The target was an N-acetyltransferase domain-containing protein.

Target sequence: MNQLKDQIKHGTWAELKDDAMFIREQVFIGEQSIAPADEWDEQDPISLHFVIYQEGQAIATARLLNDNSVGRVAVLKAYRGQGLGQLIMQSIIEKAQQEKRTELHLSAQVHALEFYRALGFEQQGEVYLDCNIPHIDMNLTL

Starting minibinder sequence: SERLARYLEENKSARFRRHVARKRQRVRRRKARLEEAEARGEATAEPVENFERAARHLFDSIASFPDLRPFLPELMRELL

Predicted complex (target, then binder):
Amino acid sequence: MNQLKDQIKHGTWAELKDDAMFIREQVFIGEQSIAPADEWDEQDPISLHFVIYQEGQAIATARLLNDNSVGRVAVLKAYRGQGLGQLIMQSIIEKAQQEKRTELHLSAQVHALEFYRALGFEQQGEVYLDCNIPHIDMNLTL
Amino acid sequence: SERLARYLEENKSARFRRHVARKRQRVRRRKARLEEAEARGEATAEPVENFERAARHLFDSIASFPDLRPFLPELMRELL
Repeated sequence: MNQLKDQIKHGTWAELKDDAMFIREQVFIGEQSIAPADEWDEQDPISLHFVIYQEGQAIATARLLNDNSVGRVAVLKAYRGQGLGQLIMQSIIEKAQQEKRTELHLSAQVHALEFYRALGFEQQGEVYLDCNIPHIDMNLTL
Repeated sequence: SERLARYLEENKSARFRRHVARKRQRVRRRKARLEEAEARGEATAEPVENFERAARHLFDSIASFPDLRPFLPELMRELL
């Protein structure tokens, strides 16, 4: 059994952008066919970013905004099924608690609904389309 | 439109209201970018595609809710 844990870093866009962009380009632009113009936005420079590394390779990312929104959660396809999405979300939750935030919220792709429910998020509202993908809003009280 | 904004405040989540607001702003920015390219005589294929895609995404989000569909004509007049 590997006793070394995956390394999680959090930081600014300036610190983590290359690694976060690498993952998001593959997952959102390549795999999910999001137009590049739609993926990159002005929230990235003002967000707290999270990246998981395995043996120096960036393999998962997410971002946390000042308004308590979580988004851009992505795990490279080859590394899925290992609990990395849960790991990065738990790191975000822990950081938010340390910062005394009162809640987190997100727009979940509907296929990920059960994943976020297992973390304690509750559904809020109804399904809607965002970039042609069904989404539903979810909230976690901290 | 003020009517849509008020309806969203009373009937939809704060997160969905922000989603709509961000999508509306994206449509406006891309329309302005397209108009700028036209005025300068530059290639417009990409600006047109970006503008039309942004508009479609917003309208599809609105149309996802039957109670919001009546606002579509007014929203289209505002943004297109």

All structures and outcomes described here were computed from models of the binding interface, not measured.

## Variant 1: R18Q and N50R

In the starting binder, Arg18 formed a salt bridge with target Asp67 and a hydrogen bond with His105, while Asn50 only grazed target Ala37. Together, R18Q and N50R were predicted to be very harmful. The variant could not be placed reliably; losing the salt bridge may have mattered, but neither substitution was tested alone.

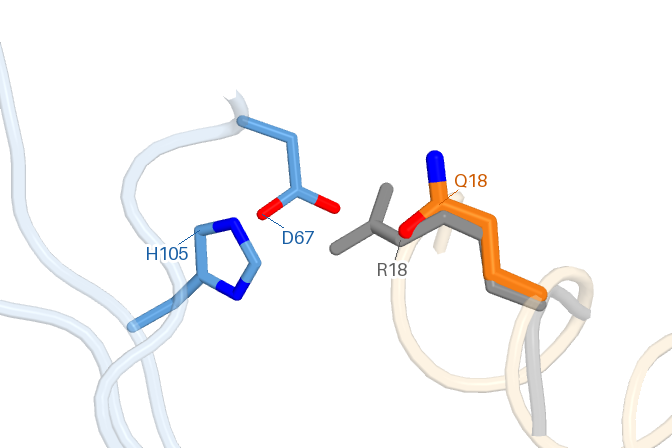
R18Q overlaid on the earlier pose, with the old side chain gray, the new one orange, and target Asp67 and His105 blue. The close-ups each come from a single predicted structure, whose polar contacts are dashed; the text counts only contacts that most of the models share.

## Variant 2: H57F

H57F replaced a histidine that rested against target Cys131. The calculation strongly disfavored it. No dependable pose emerged, though phenylalanine may be too nonpolar for a site near target Asp38 and Asn132.

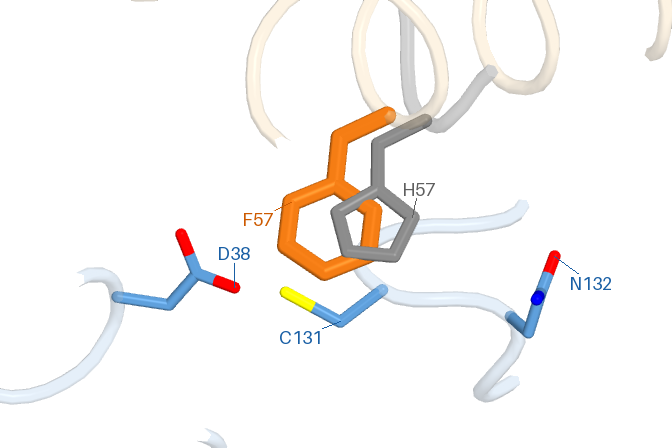
H57F with target Asp38, Cys131 and Asn132.

## Variant 3: R15H, R53K and S61Q

Binder Arg15 contacted target Ser69, His105, Leu106, Ser107 and Asp137; Arg53 touched target Ala35 and paired with Asp38; and Ser61 hydrogen-bonded to the target's Leu129 backbone. Combining R15H, R53K and S61Q was predicted to diminish binding greatly. The pose was uncertain, and the loss could not be assigned to any one substitution.

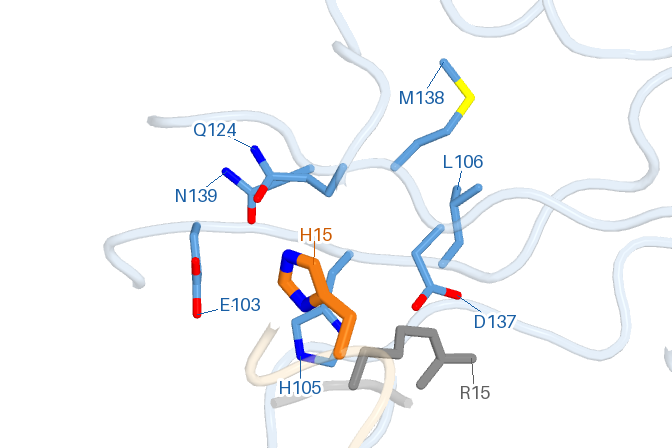
R15H with target His105, Leu106, Gln124 and Asp137.

## Variant 4: H57R

H57R put a long, positive side chain in place of the histidine beside target Cys131. The result was a poorer predicted binder, with no trustworthy contacts to explain why.

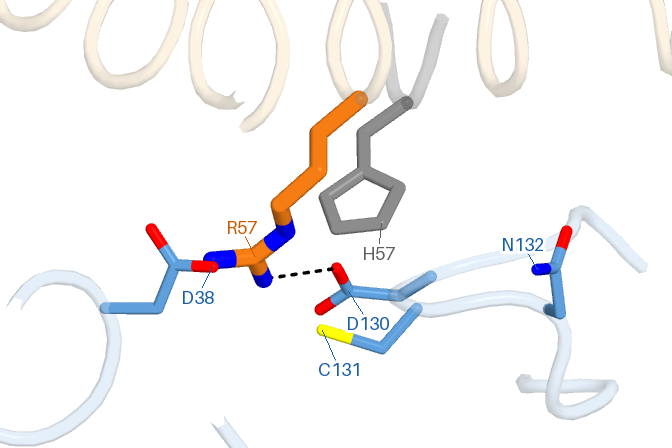
H57R with target Asp38, Asp130, Cys131 and Asn132.

## Variant 5: S64D

Binder Ser64 lay against target Tyr128 and hydrogen-bonded to the Leu129 backbone. S64D was predicted to be severely damaging. Although the binding mode was unresolved, a larger, charged group would plausibly be costly to bury so near the target's backbone.

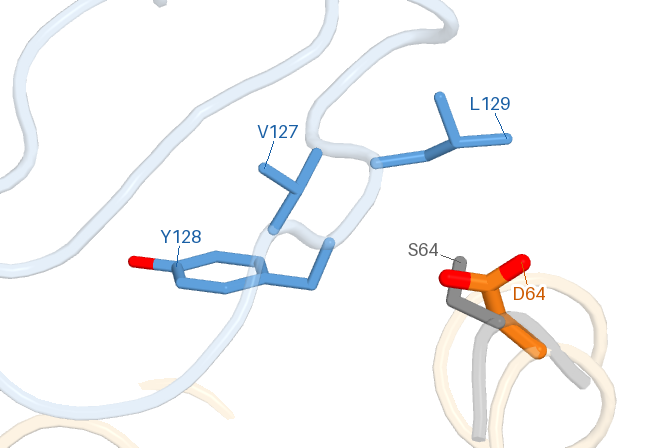
S64D with target Val127, Tyr128 and Leu129.

## Variant 6: R15L

R15L removed an arginine whose contacts included hydrogen bonds to target Ser69 and the Leu106 backbone and a salt bridge with Asp137. It was predicted to boost binding and entered the working design. Leucine packed against target His105, Gln124 and Asp137, suggesting that a compact, neutral residue suited this surface better than arginine, despite arginine's polar bonds.

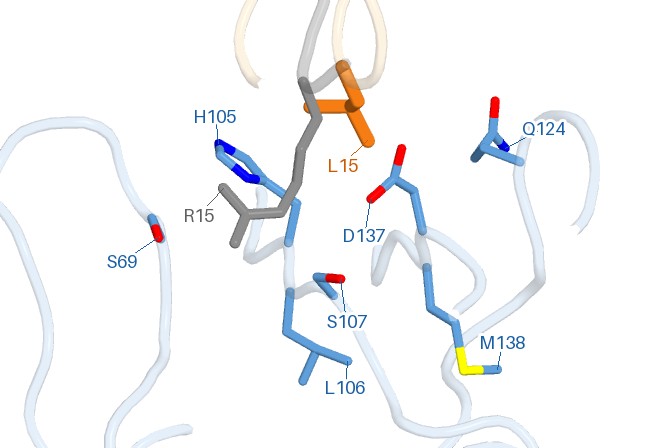
R15L with target Ser69, His105, Gln124 and Asp137.

## Variant 7: F65Y

F65Y added a hydroxyl to a binder loop residue that leaned on target Glu126 and Tyr128. This variant was a much poorer predicted binder than the working design. Its placement was unreliable, but the site may have lacked room or a bonding partner for the hydroxyl.

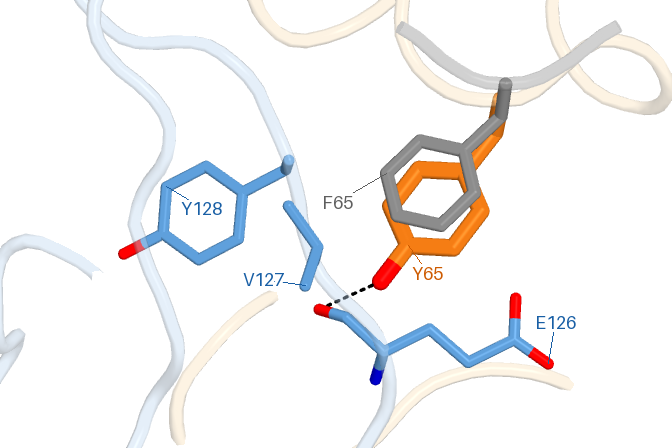
F65Y with target Glu126, Val127 and Tyr128.

## Variant 8: H57R and S61M

H57R and S61M altered the binder's third helix, where His57 touched target Cys131 and Ser61 bonded to the target's Leu129 backbone. The pair was predicted to be advantageous, and both were carried forward.

Arg57 kept the Cys131 contact and formed a salt bridge with target Asp130, while Met61 packed against target Tyr128. Binder His19 left target Asp130 and gained hydrogen bonds to Tyr128 and Asp137. Since H57R alone had been disfavored, its effect may have depended on Met61 or the earlier Leu15, or methionine may simply have outweighed its cost.

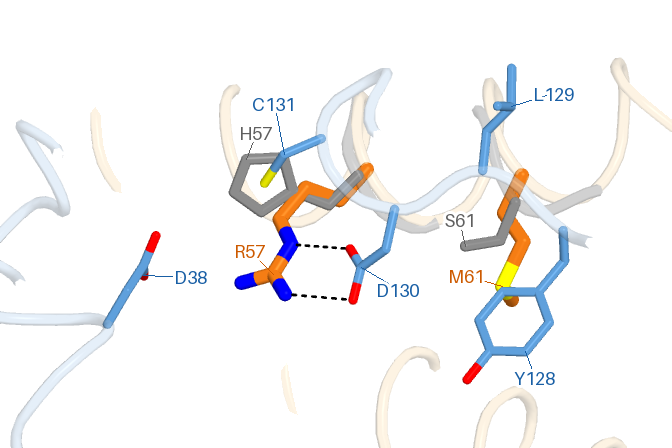
H57R and S61M with target Tyr128, Leu129, Asp130 and Cys131.

## Variant 9: M61L and F65Y

Binder Met61 and Phe65 both touched target Tyr128, with Phe65 also reaching Glu126. M61L with F65Y was predicted to be highly damaging, and no credible pose was found. Given its earlier result, F65Y could have accounted for this, leaving the effect of leucine unknown.

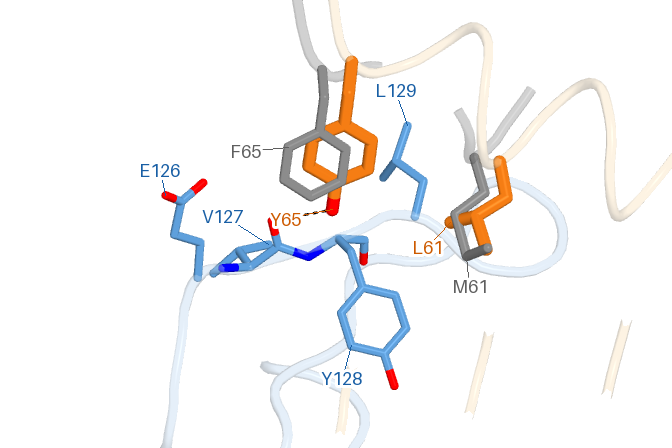
F65Y and M61L with target Glu126, Tyr128 and Leu129.

## Variant 10: R30F and M61I

R30F replaced an arginine that bonded to the target's Ala37 backbone and paired with Asp38, while M61I changed the methionine on target Tyr128. The combination was heavily disfavored by the calculation. Phe30 merely packed against Ala37, and Ile61 still met Tyr128, while contacts with target Ala35 and Leu129 were lost elsewhere. Removing arginine's polar bonds was a likely cost, although branched isoleucine may also have fitted the helix poorly.

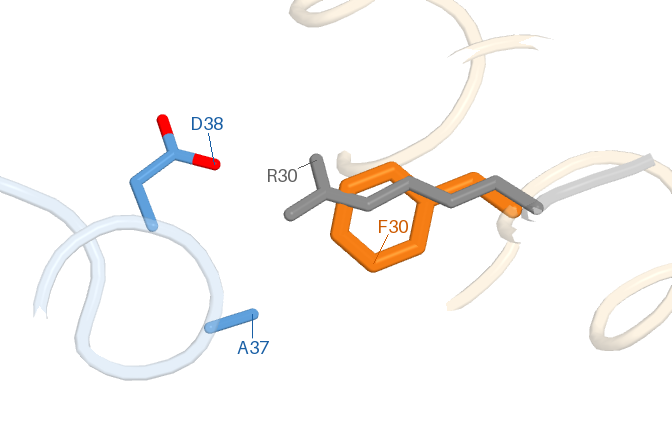
R30F with target Ala37 and Asp38.

## Variant 11: F65I

F65I exchanged the ring lying on target Glu126 and Tyr128 for a smaller aliphatic group. Predicted to be helpful, it joined the working design. Ile65 retained the Tyr128 contact, binder Ser13 reached target Gln124, and binder Ser64 regained its hydrogen bond to the Leu129 backbone. Less bulk may have let the binder settle better, even though its His19 stopped packing against Tyr128 and its own Asp67 approached the like-charged target Glu126.

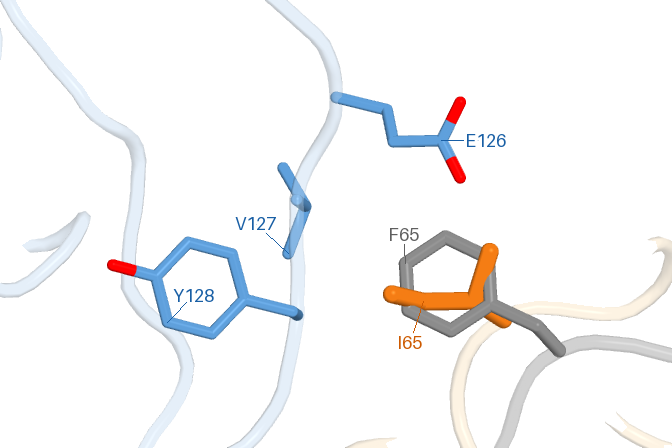
F65I with target Glu126, Val127 and Tyr128.

## Variant 12: S64A

Binder Ser64 now packed against target Leu129 and bonded to its backbone. S64A was predicted to diminish binding. Alanine preserved the packing but not the hydrogen bond, and binder Ile65 lost contact with target Tyr128. Alongside S64D, this pointed to a preference for a small, neutral side chain with a hydroxyl.

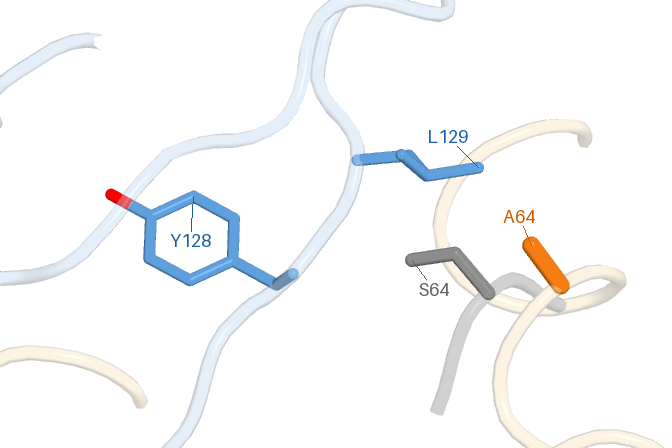
S64A with target Tyr128 and Leu129.

## Variant 13: L15N

L15N introduced an amide where leucine rested on target His105 and Asp137. It was predicted to be harmless, with essentially no change, and the working design kept leucine. Asparagine hydrogen-bonded to target His105 and Gln124, so polar bonds could apparently stand in for nonpolar packing at a similar side-chain size.

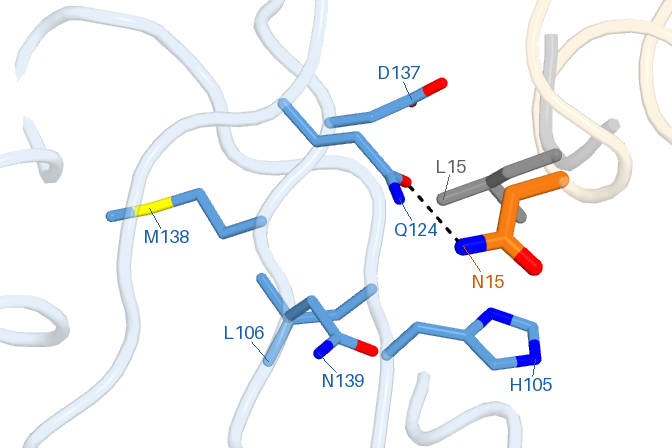
L15N with target His105, Gln124 and Asp137.

## Variant 14: H19G

H19G removed the side chain that hydrogen-bonded to target Tyr128 and Asp137. A far poorer predicted binder resulted, with no well-defined pose. Glycine could not supply those bonds, and its flexibility may also have destabilized the binder's second helix.

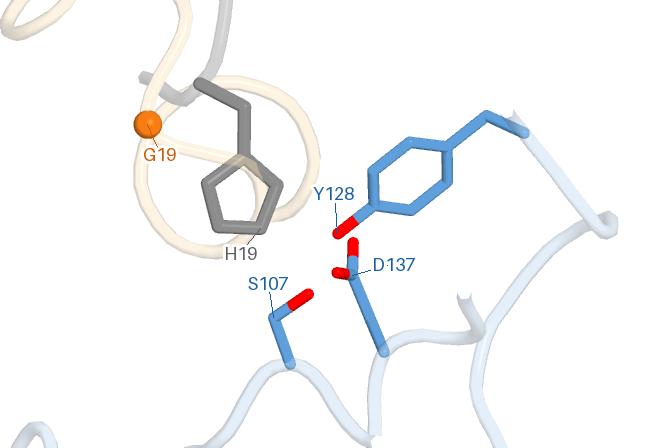
H19G with target Ser107, Tyr128 and Asp137.

## Variant 15: K12R, L15P and F16L

Binder Lys12 paired with target Glu126, Leu15 touched target His105 and Asp137, and Phe16 lay on target Tyr128. K12R, L15P and F16L together were predicted to be very harmful. Each new residue kept the same partners, and only binder Ser13's contact with target Gln124 disappeared, so the contacts explained little. Proline may have distorted the helix, or leucine covered Tyr128 less fully.

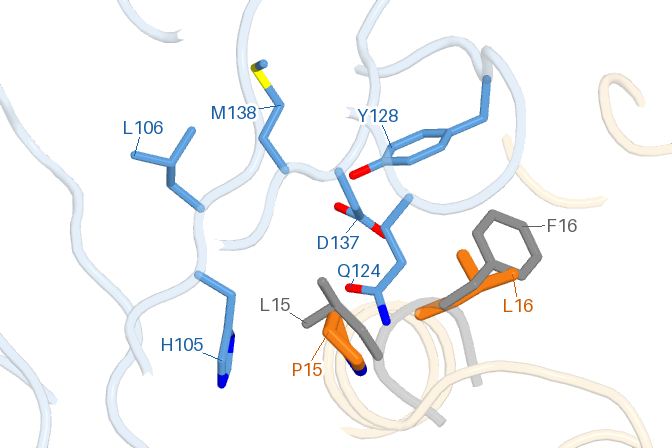
L15P and F16L with target His105, Gln124, Tyr128 and Asp137.

## Variant 16: D60E, E74P and M76K

D60E, E74P and M76K changed binder residues that had no persistent contact with the target. The calculation favored the variant, and all three were retained. Glu60 packed against target Leu129 and Cys131 and hydrogen-bonded to the backbones of Cys131 and Asn132, despite the nearby negative charge of Asp130. Binder Arg57 added a salt bridge to target Asp38, and Ile65 reached target Glu126. Pro74 and Lys76 still made no lasting contact, so glutamate's longer reach was a plausible cause, though never isolated.

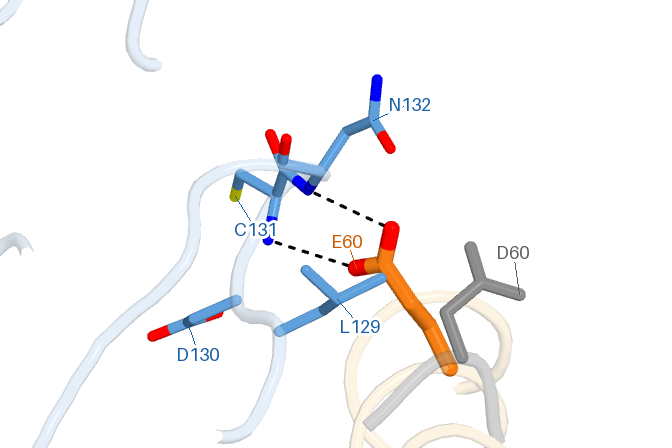
D60E with target Leu129, Asp130, Cys131 and Asn132.

## Variant 17: F16M

F16M replaced the aromatic ring against target Tyr128 with a flexible side chain. It was predicted to diminish binding sharply. The complex could not be modelled with confidence, but the result suggested that a flat, rigid ring mattered here beyond hydrophobicity alone.

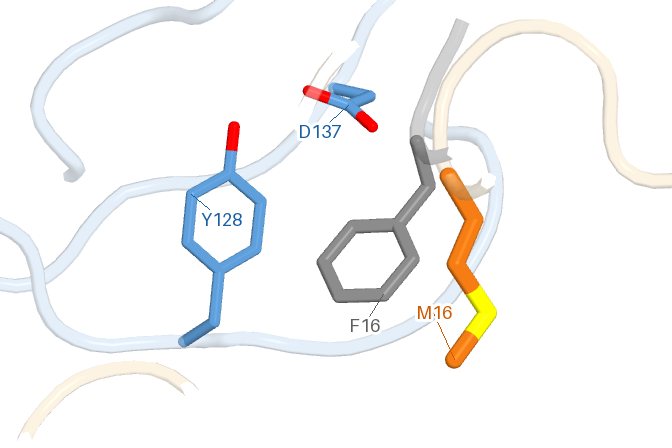
F16M overlaid on the earlier pose, with target Tyr128 and Asp137.

## The resulting design and the target's preferences

Variant 16 was the best overall, carrying R15L, H57R, D60E, S61M, F65I, E74P and M76K. It was a far better predicted binder than the starting design, with a confidently modelled interface.

Final sequence: SERLARYLEENKSALFRRHVARKRQRVRRRKARLEEAEARGEATAEPVENFERAARRLFEMIASIPDLRPFLPPLKRELL

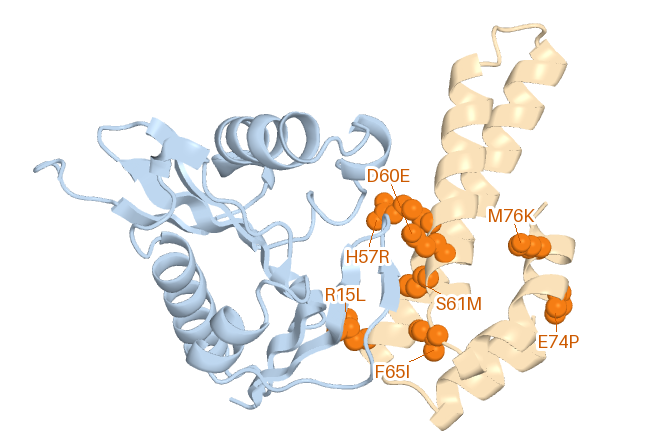
The final complex, with the target pale blue, the binder pale orange and side chains that differ from the start as orange spheres.

The predictions favored a binder that surrounded target Tyr128 with an aromatic Phe16, a hydrogen-bonding His19 and nonpolar Met61 and Ile65. Along the neighboring target backbone, they favored a small hydroxyl at binder position 64 and, within a combined change, glutamate at 60. Position 15 suited a medium-sized neutral residue, either leucine or asparagine. Positive binder residues met the target's acidic groups: Lys12 at Glu126, Arg18 and Arg22 at Asp67, Lys23 and Arg57 at Asp130, and Arg26, Arg30, Arg53 and Arg57 at Asp38.

The calculations argued against methionine at binder position 16, glycine at 19, phenylalanine at 57, aspartate or alanine at 64, and tyrosine at 65. Removing Arg18 or Arg30, or placing proline at 15, was disfavored in combined variants and so remained less certain. Arginine at 57 was favored only in the company of Leu15 and Met61.